# Fitting a minibinder to a Clostridium glyoxalase

An asparagine in a loop of the target lay where two helices of the binder met its surface, with strand leucines and acidic residues close by. The target was a glyoxalase from an unclassified Clostridium, and the design was a 91-residue minibinder. All structures and effects on binding described here were computed, not measured.

Target sequence: MKLRNVLIVVKDIEQSKKYYHDLFGLEMLLDNGENMILSEGLVLQEEECWKDFLQGDVLPRNNHSELYFEEAEIERFVDKLERLYPETEYVNPLTTHSWGQKVIRFYDLDGNLIEVGTPA

Starting binder: QPPYSEAYLLRRMAQLRAQIIAKARAYARTGDERLMDEIRALHAEFRDLFKEYAAQQGISKGETSMMLAHEARVIVQIITAEEYRERERQQ

This is the structural model for those sequences.
């Protein structure tokens, strides 16, 4: 068994494509219209199509999952994040854990939880 | 432009998919970003024809989107070559 994709729900696919490229360098592989596959197995799913398909609601900021990215130059990343996306909602600011790892947690444009941390 | 016949849609989609697969394999070998651009353009054409075909068959927009995502997932596995290259080396 192999984990192929992680799907996140977004209101505007083109805006989220730019967001994940700007912050994490993810590239668009294939554009399906209401669904877009990025590199690293991240899938952007348009919200209204998803609600219709599931016959259900989408709950932003529910904290049921998180995307984790590694970044050695985390201070430089935080500077970029604040410059490009100054309206970012943080869950916690850049923090150093007792074991030495630096982390930051925030929501993407649609309330999907992201953590960025320094490699071990 | 009038609606395409079912026979034309099926034939053209099969042609496009074969071209996409061949270019995906070439991209996996070379990393040539021009091939990736060609794959994206062919896939956009495939997607539009697939949506027309699905509408003619009475398939909902939601189900159509999931079917397209499945088709695209197959192509992405070739583009990354991880599964194909690993199996070829081990056999």
């Amino acid at each position: 068994m192999k984990l192929r994709n992680v799907l996140i729900v977004v209101k505007d696919i083109e805006q989220s494509k730019k967001y994940y490229h700007d912050l994490f360098g993810l590239e668009m592989l294939l554009d399906n219209g209401e669904n877009m596959i990025l590199s690293e197995g991240l899938v952007l799913q348009e919200e209204e199509c998803w609600k219709d398909f599931l016959q259900g609601d989408v709950l932003p900021r529910n904290n049921h999952s998180e995307l984790y990215f590694e970044e050695a130059e985390i201070e430089r990343f935080v500077d970029k994040l604040e410059r490009l996306y100054p309206e970012t909602e943080y869950v916690n600011p850049l923090t150093t854990h007792s074991w030495g790892q630096k982390v930051i947690r925030f929501y993407d444009l649609d309330g999907n939880l992201i953590e960025v941390g320094t490699p071990a | 432009q009038p609606p395409y016949s079912e026979a034309y849609l099926l034939r053209r989609m099969a042609q496009l998919r074969a071209q996409i697969i061949a270019k995906a394999r070439a991209y996996a070998r070379t990393g040539d970003e021009r091939l990736m651009d060609e794959i994206r353009a062919l896939h956009a054409e495939f997607r539009d024809l697939f949506k027309e075909y699905a509408a003619q068959q009475g398939i909902s927009k939601g189900e159509t989107s999931m079917m397209l995502a499945h088709e695209a997932r197959v192509i992405v596995q070739i583009i990354t070559a991880e599964e194909y290259r690993e199996r070829e080396r081990q056999q």

At the outset, binder helix 2 ran along target residues M28 to E34, presenting R40, H43, R47 and K51. Helix 3 placed A72, I75 and V76 on the target's hydrophobic patch of L29, L30 and I37, and M66 against its aromatic W50 and F53. Each step applied one or more swaps to the baseline, the best binder up to that point.

## Step 1: R40M+E82Q+E83Q

R40M+E82Q+E83Q was predicted to be harmful. Binder R40 had hydrogen-bonded to the backbone of target M28; methionine lay against M28 and L29 but could not donate that bond. Binder Q82 lost the salt bridge to target K2, while position 83 had no stable contact in either form. A new backbone hydrogen bond joined binder G62 to target D52. The missing bond at position 40 was a plausible cost, though the swaps were not separated.

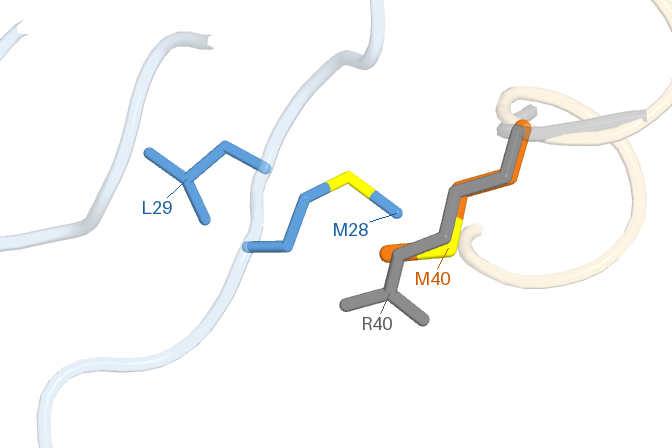
R40M beside target M28 and L29, with the old side chain in gray, the new one in orange and target residues in blue. Dashes in these pictures mark polar contacts in a single prediction; some don't hold up in repeat predictions, and the text doesn't count them.

## Step 2: A72N+Q77Y+E82Q

Computed binding went down with A72N+Q77Y+E82Q. Binder N72 stayed on target L30 and added a hydrogen bond to N32, and binder Y77 rested on target R4 as glutamine had. The salt bridges to target K2 and D31 both disappeared, although binder K51 and E63 picked up contacts. A polar amide may have suited the hydrophobic patch poorly, but no single swap could be blamed.

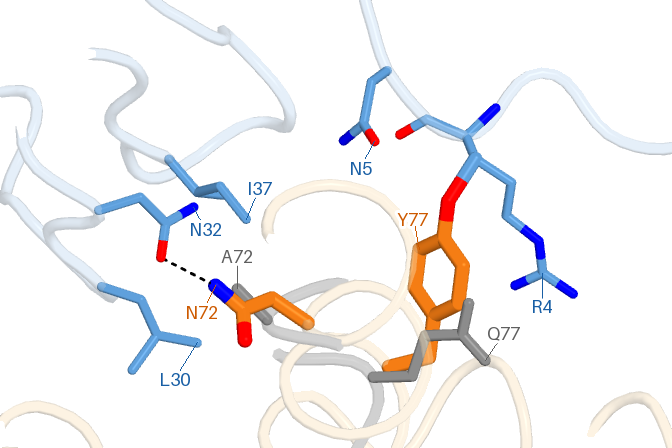
A72N and Q77Y among target R4, N5, L30, N32 and I37.

## Step 3: R47H

Predicted affinity fell with R47H. The arginine had formed a salt bridge with target D31, bonded to its backbone and leaned on N32. Histidine is shorter and mostly uncharged, but the variant could not be placed reliably on the target, so the cause remained uncertain.

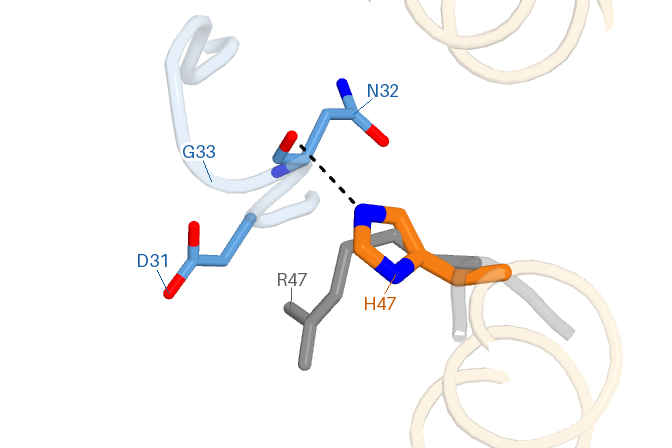
R47H next to target D31, N32 and G33.

## Step 4: R40I+K51L+L68Y

R40I+K51L+L68Y was computed to be strongly unfavorable. Isoleucine could not supply the side-chain hydrogen bond to the target's M28 backbone, nor leucine the salt bridge to its E34. Tyrosine put a large ring where binder L68 had met target N32. With no trustworthy model of the complex, lost polar bonds and crowding were only possible explanations.

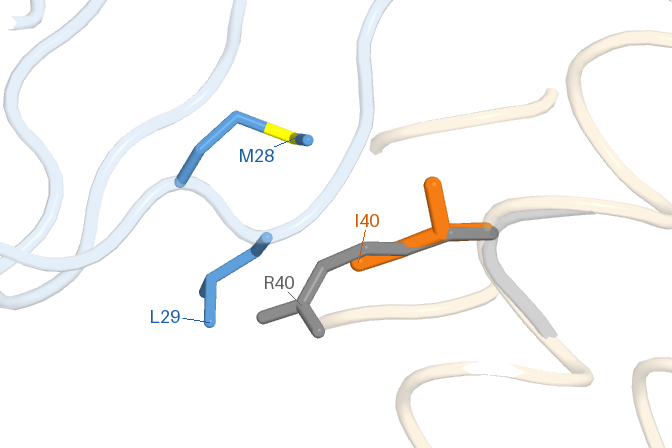
R40I near target M28 and L29, with the variant overlaid on the earlier design's pose.

## Step 5: K51V+L68Y+A69S

With K51V+L68Y+A69S, predicted affinity fell sharply. Valine removed the charge facing target E34, and serine added a hydroxyl where binder A69 had grazed target N32, N35 and I37. The binding arrangement was again uncertain. This step and the previous one shared L68Y and the loss of K51, casting suspicion on both without isolating either.

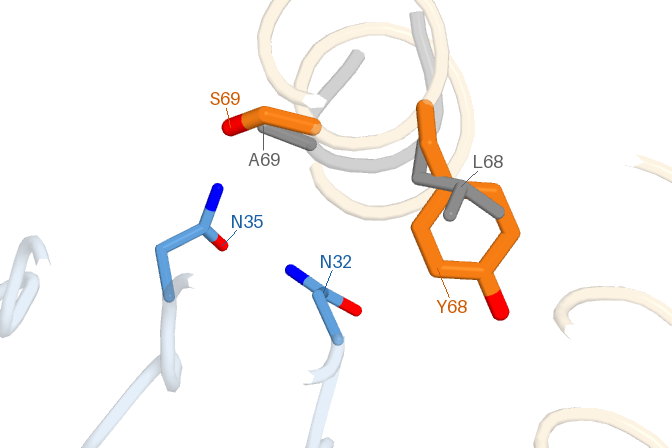
A69S and L68Y alongside target N32 and N35.

## Step 6: L68V

L68V was predicted to be harmless, though it brought no gain and was not kept. Valine still rested on target N32, and binder R40 added a hydrogen bond to the backbone of target L29. A smaller aliphatic side chain apparently sufficed beside this loop.

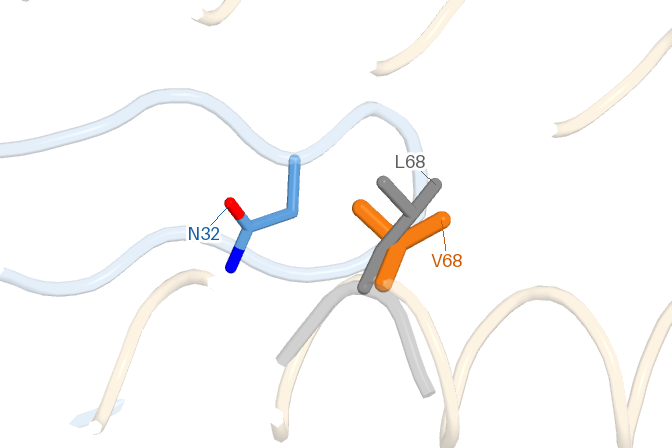
L68V with target N32.

## Step 7: L68A+E82L+E83K

L68A+E82L+E83K was computed to be unfavorable. Alanine hardly reached target N32, leucine gave up the salt bridge to target K2, and lysine found no lasting partner. Binder R40, H43 and K51 gained contacts, but R40 lost its packing on target M28, R47 its salt bridge to D31, and A72 its contact with L30. Trimming position 68 this far may have loosened the fit, though the charge changes could also have contributed.

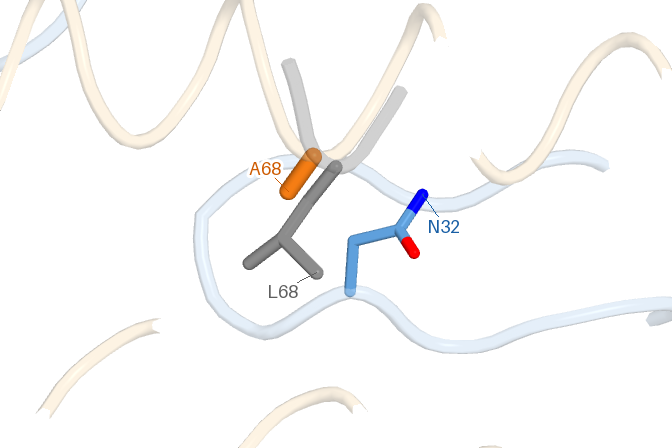
L68A with target N32.

## Step 8: E83V

E83V left computed binding about level. Neither glutamate nor valine at this helix 4 position engaged the target consistently, which probably explained the indifference. The starting design remained the baseline.

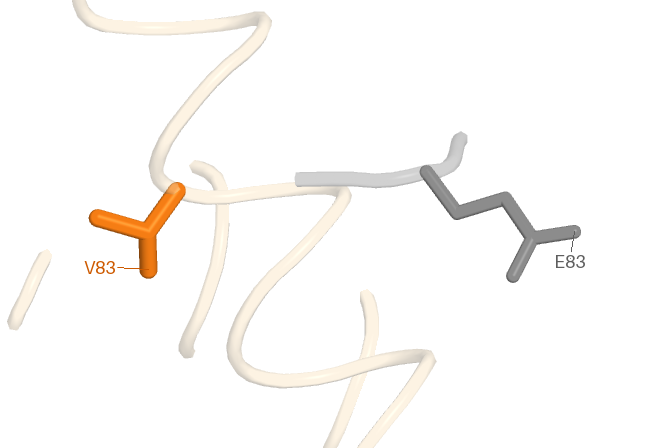
E83V, with the old binder overlaid on the new pose and no target residue near enough to draw.

## Step 9: A69L

Predicted affinity rose greatly with A69L, which became the baseline. Alanine had only brushed the target, whereas leucine reached from helix 3 onto target N35, I37 and V43. Binder R40 and K51 gained hydrogen bonds to the backbones of target L29 and N32, and the backbone of binder G62 bonded to target D52, while R47 lost its salt bridge to D31.

Because the swap came alone, the gain could be assigned to it. Leucine probably filled space over the target's strands, burying nonpolar surface that alanine was too short to cover.

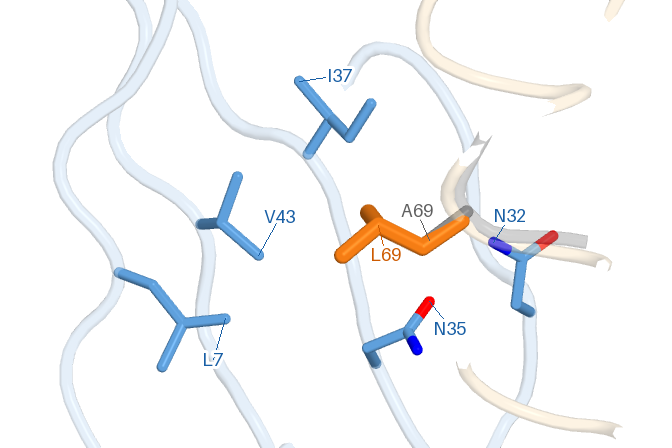
A69L among target L7, N32, N35, I37 and V43.

## Step 10: R47M

On the new baseline, R47M was predicted to be harmful. Methionine kept the packing against target N32 but could not hydrogen-bond to the D31 backbone. Binder K51 and L68 also lost their hydrogen bonds to target N32, suggesting a disturbance that spread along the loop.

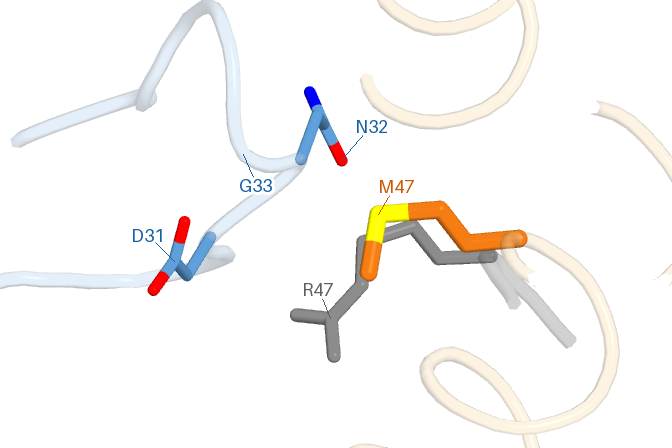
R47M next to target D31, N32 and G33.

## Step 11: K51R

K51R sent computed binding down. Like lysine, arginine formed a salt bridge with target E34 and a hydrogen bond to the N32 backbone, so the contacts did not explain the result. Preserving the charge was not enough.

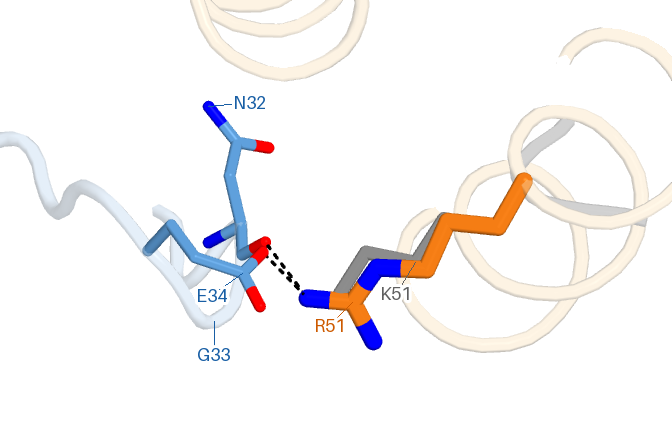
K51R beside target N32, G33 and E34.

## Step 12: R47A

R47A was computed to be neutral and was not carried forward. Alanine lost the bond to the target's D31 backbone and scarcely met N32, while binder E82 gained a salt bridge to target R4. Arginine's own contacts therefore seemed dispensable on this baseline, unless the new bridge compensated. Histidine and methionine may have done harm by fitting the loop awkwardly, a problem that a small side chain would avoid.

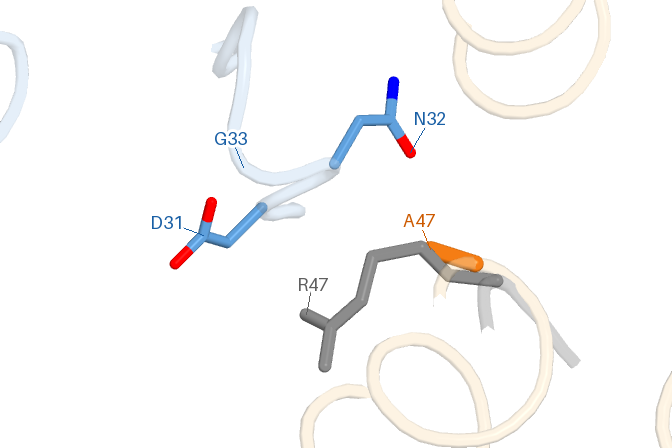
R47A next to target D31, N32 and G33.

## Step 13: E82A

Predicted affinity held steady with E82A, and the baseline stayed as it was. The salt bridge to target K2 vanished with no replacement. Exposed ion pairs often contribute little because water already solvates both partners well. By inference, losing this one was probably not the main trouble in steps 1, 2 and 7, although those used the earlier baseline.

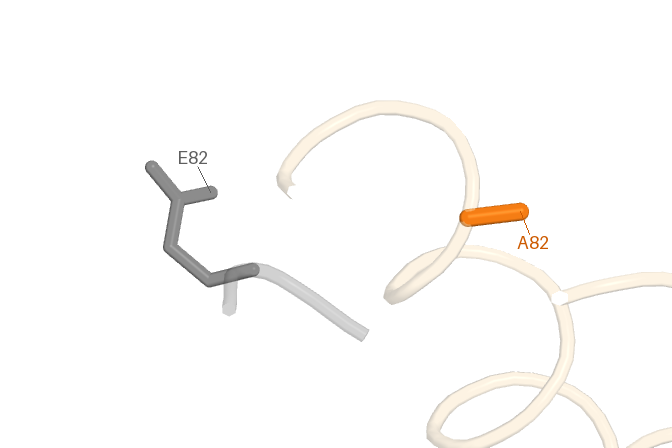
E82A, with the old binder superposed on the new pose and no target residue within drawing range.

## Step 14: Q1S

Q1S made no appreciable difference to computed binding and was not kept. The binder's first residue sat in a loop and had no persistent target contact as either glutamine or serine.

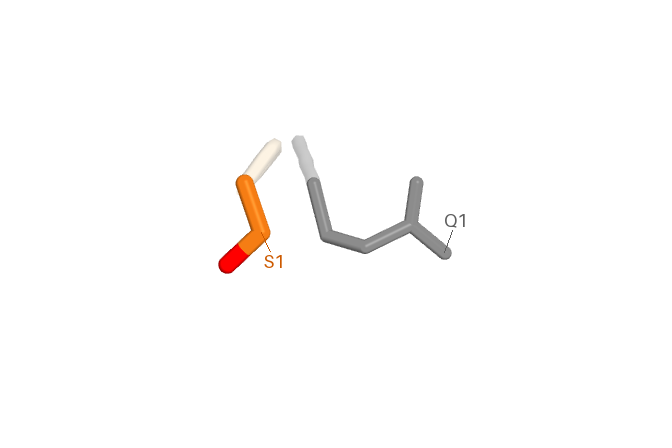
Q1S, with no target residue close enough to show.

## Step 15: R40Q+H43Y+R73Q

Computed binding went up with R40Q+H43Y+R73Q, and all three swaps entered the baseline. Binder Q40 preserved the hydrogen bonds to the backbones of target M28 and L29. Binder Y43 retained histidine's contact with target L30 and hydrogen bond to N32, and also packed against N32. Binder Q73 kept the hydrogen bond to target N5 and added packing there, while the bond from binder G62 to target D52 was lost.

The glutamines' partners were uncharged, so neutral amides may have served them at a lower desolvation cost, and the larger ring may have covered the loop better. Each swap's share remained unknown.

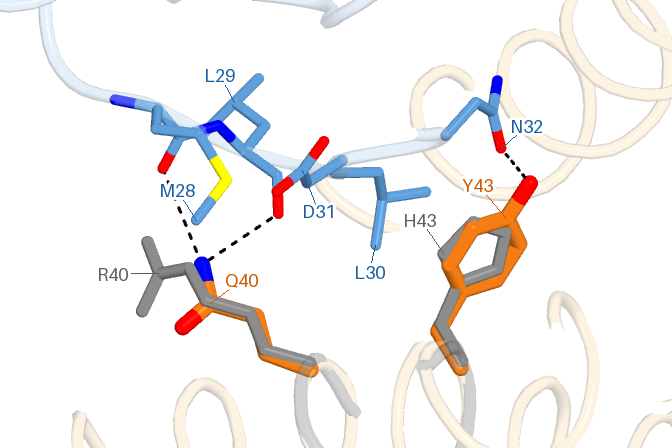
H43Y and R40Q along target M28, L29, L30, D31 and N32.

## Step 16: I79M

I79M was predicted to be harmless but no help, and was not adopted. Methionine reached target L30, whereas isoleucine had made no stable contact. Binder Y43, A72, I75 and V76 already surrounded that leucine, perhaps leaving little surface to bury.

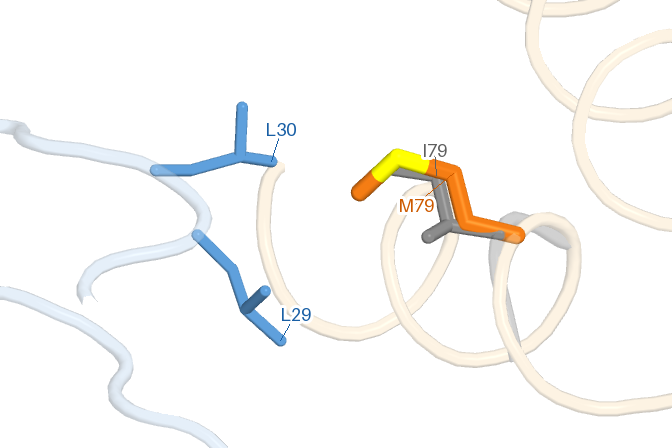
I79M near target L29 and L30.

## What the predictions favored

The best design came from step 15. It carried R40Q+H43Y+A69L+R73Q, with a confidently modelled interface and predicted binding far better than at the start.

Final binder: QPPYSEAYLLRRMAQLRAQIIAKARAYARTGDERLMDEIQALYAEFRDLFKEYAAQQGISKGETSMMLLHEAQVIVQIITAEEYRERERQQ

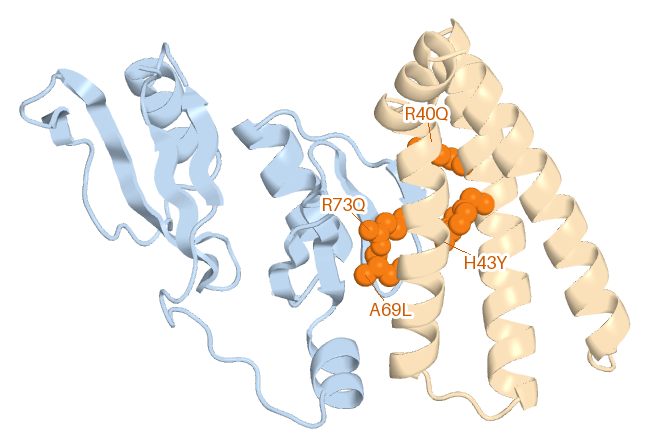
The whole final complex, with the target in pale blue, the binder in pale orange and side chains that differ from the start as orange spheres.

Above all, the predictions favored hydrophobic coverage of the target's strands, with leucine at binder position 69 reaching N35, I37 and V43. Binder A72, I75 and V76 covered the patch around target L30, and M66 met target W50 and F53, although none of these four was varied alone.

Around that core, the predictions favored polar groups matched to the target's loops. Glutamines at binder positions 40 and 73 and tyrosine at 43 helped as a set. Lysine at 51 was preferred even over arginine opposite target E34, which also paired with binder K61 in the final model. Position 68 accepted leucine or valine against target N32, and position 47 accepted arginine or alanine.

The swaps to avoid were histidine or methionine at 47, and combinations that made 40 or 51 nonpolar, put tyrosine or alanine at 68, or paired asparagine at 72 with tyrosine at 77. Single swaps at binder positions 1, 79, 82 and 83 left predicted affinity essentially unchanged.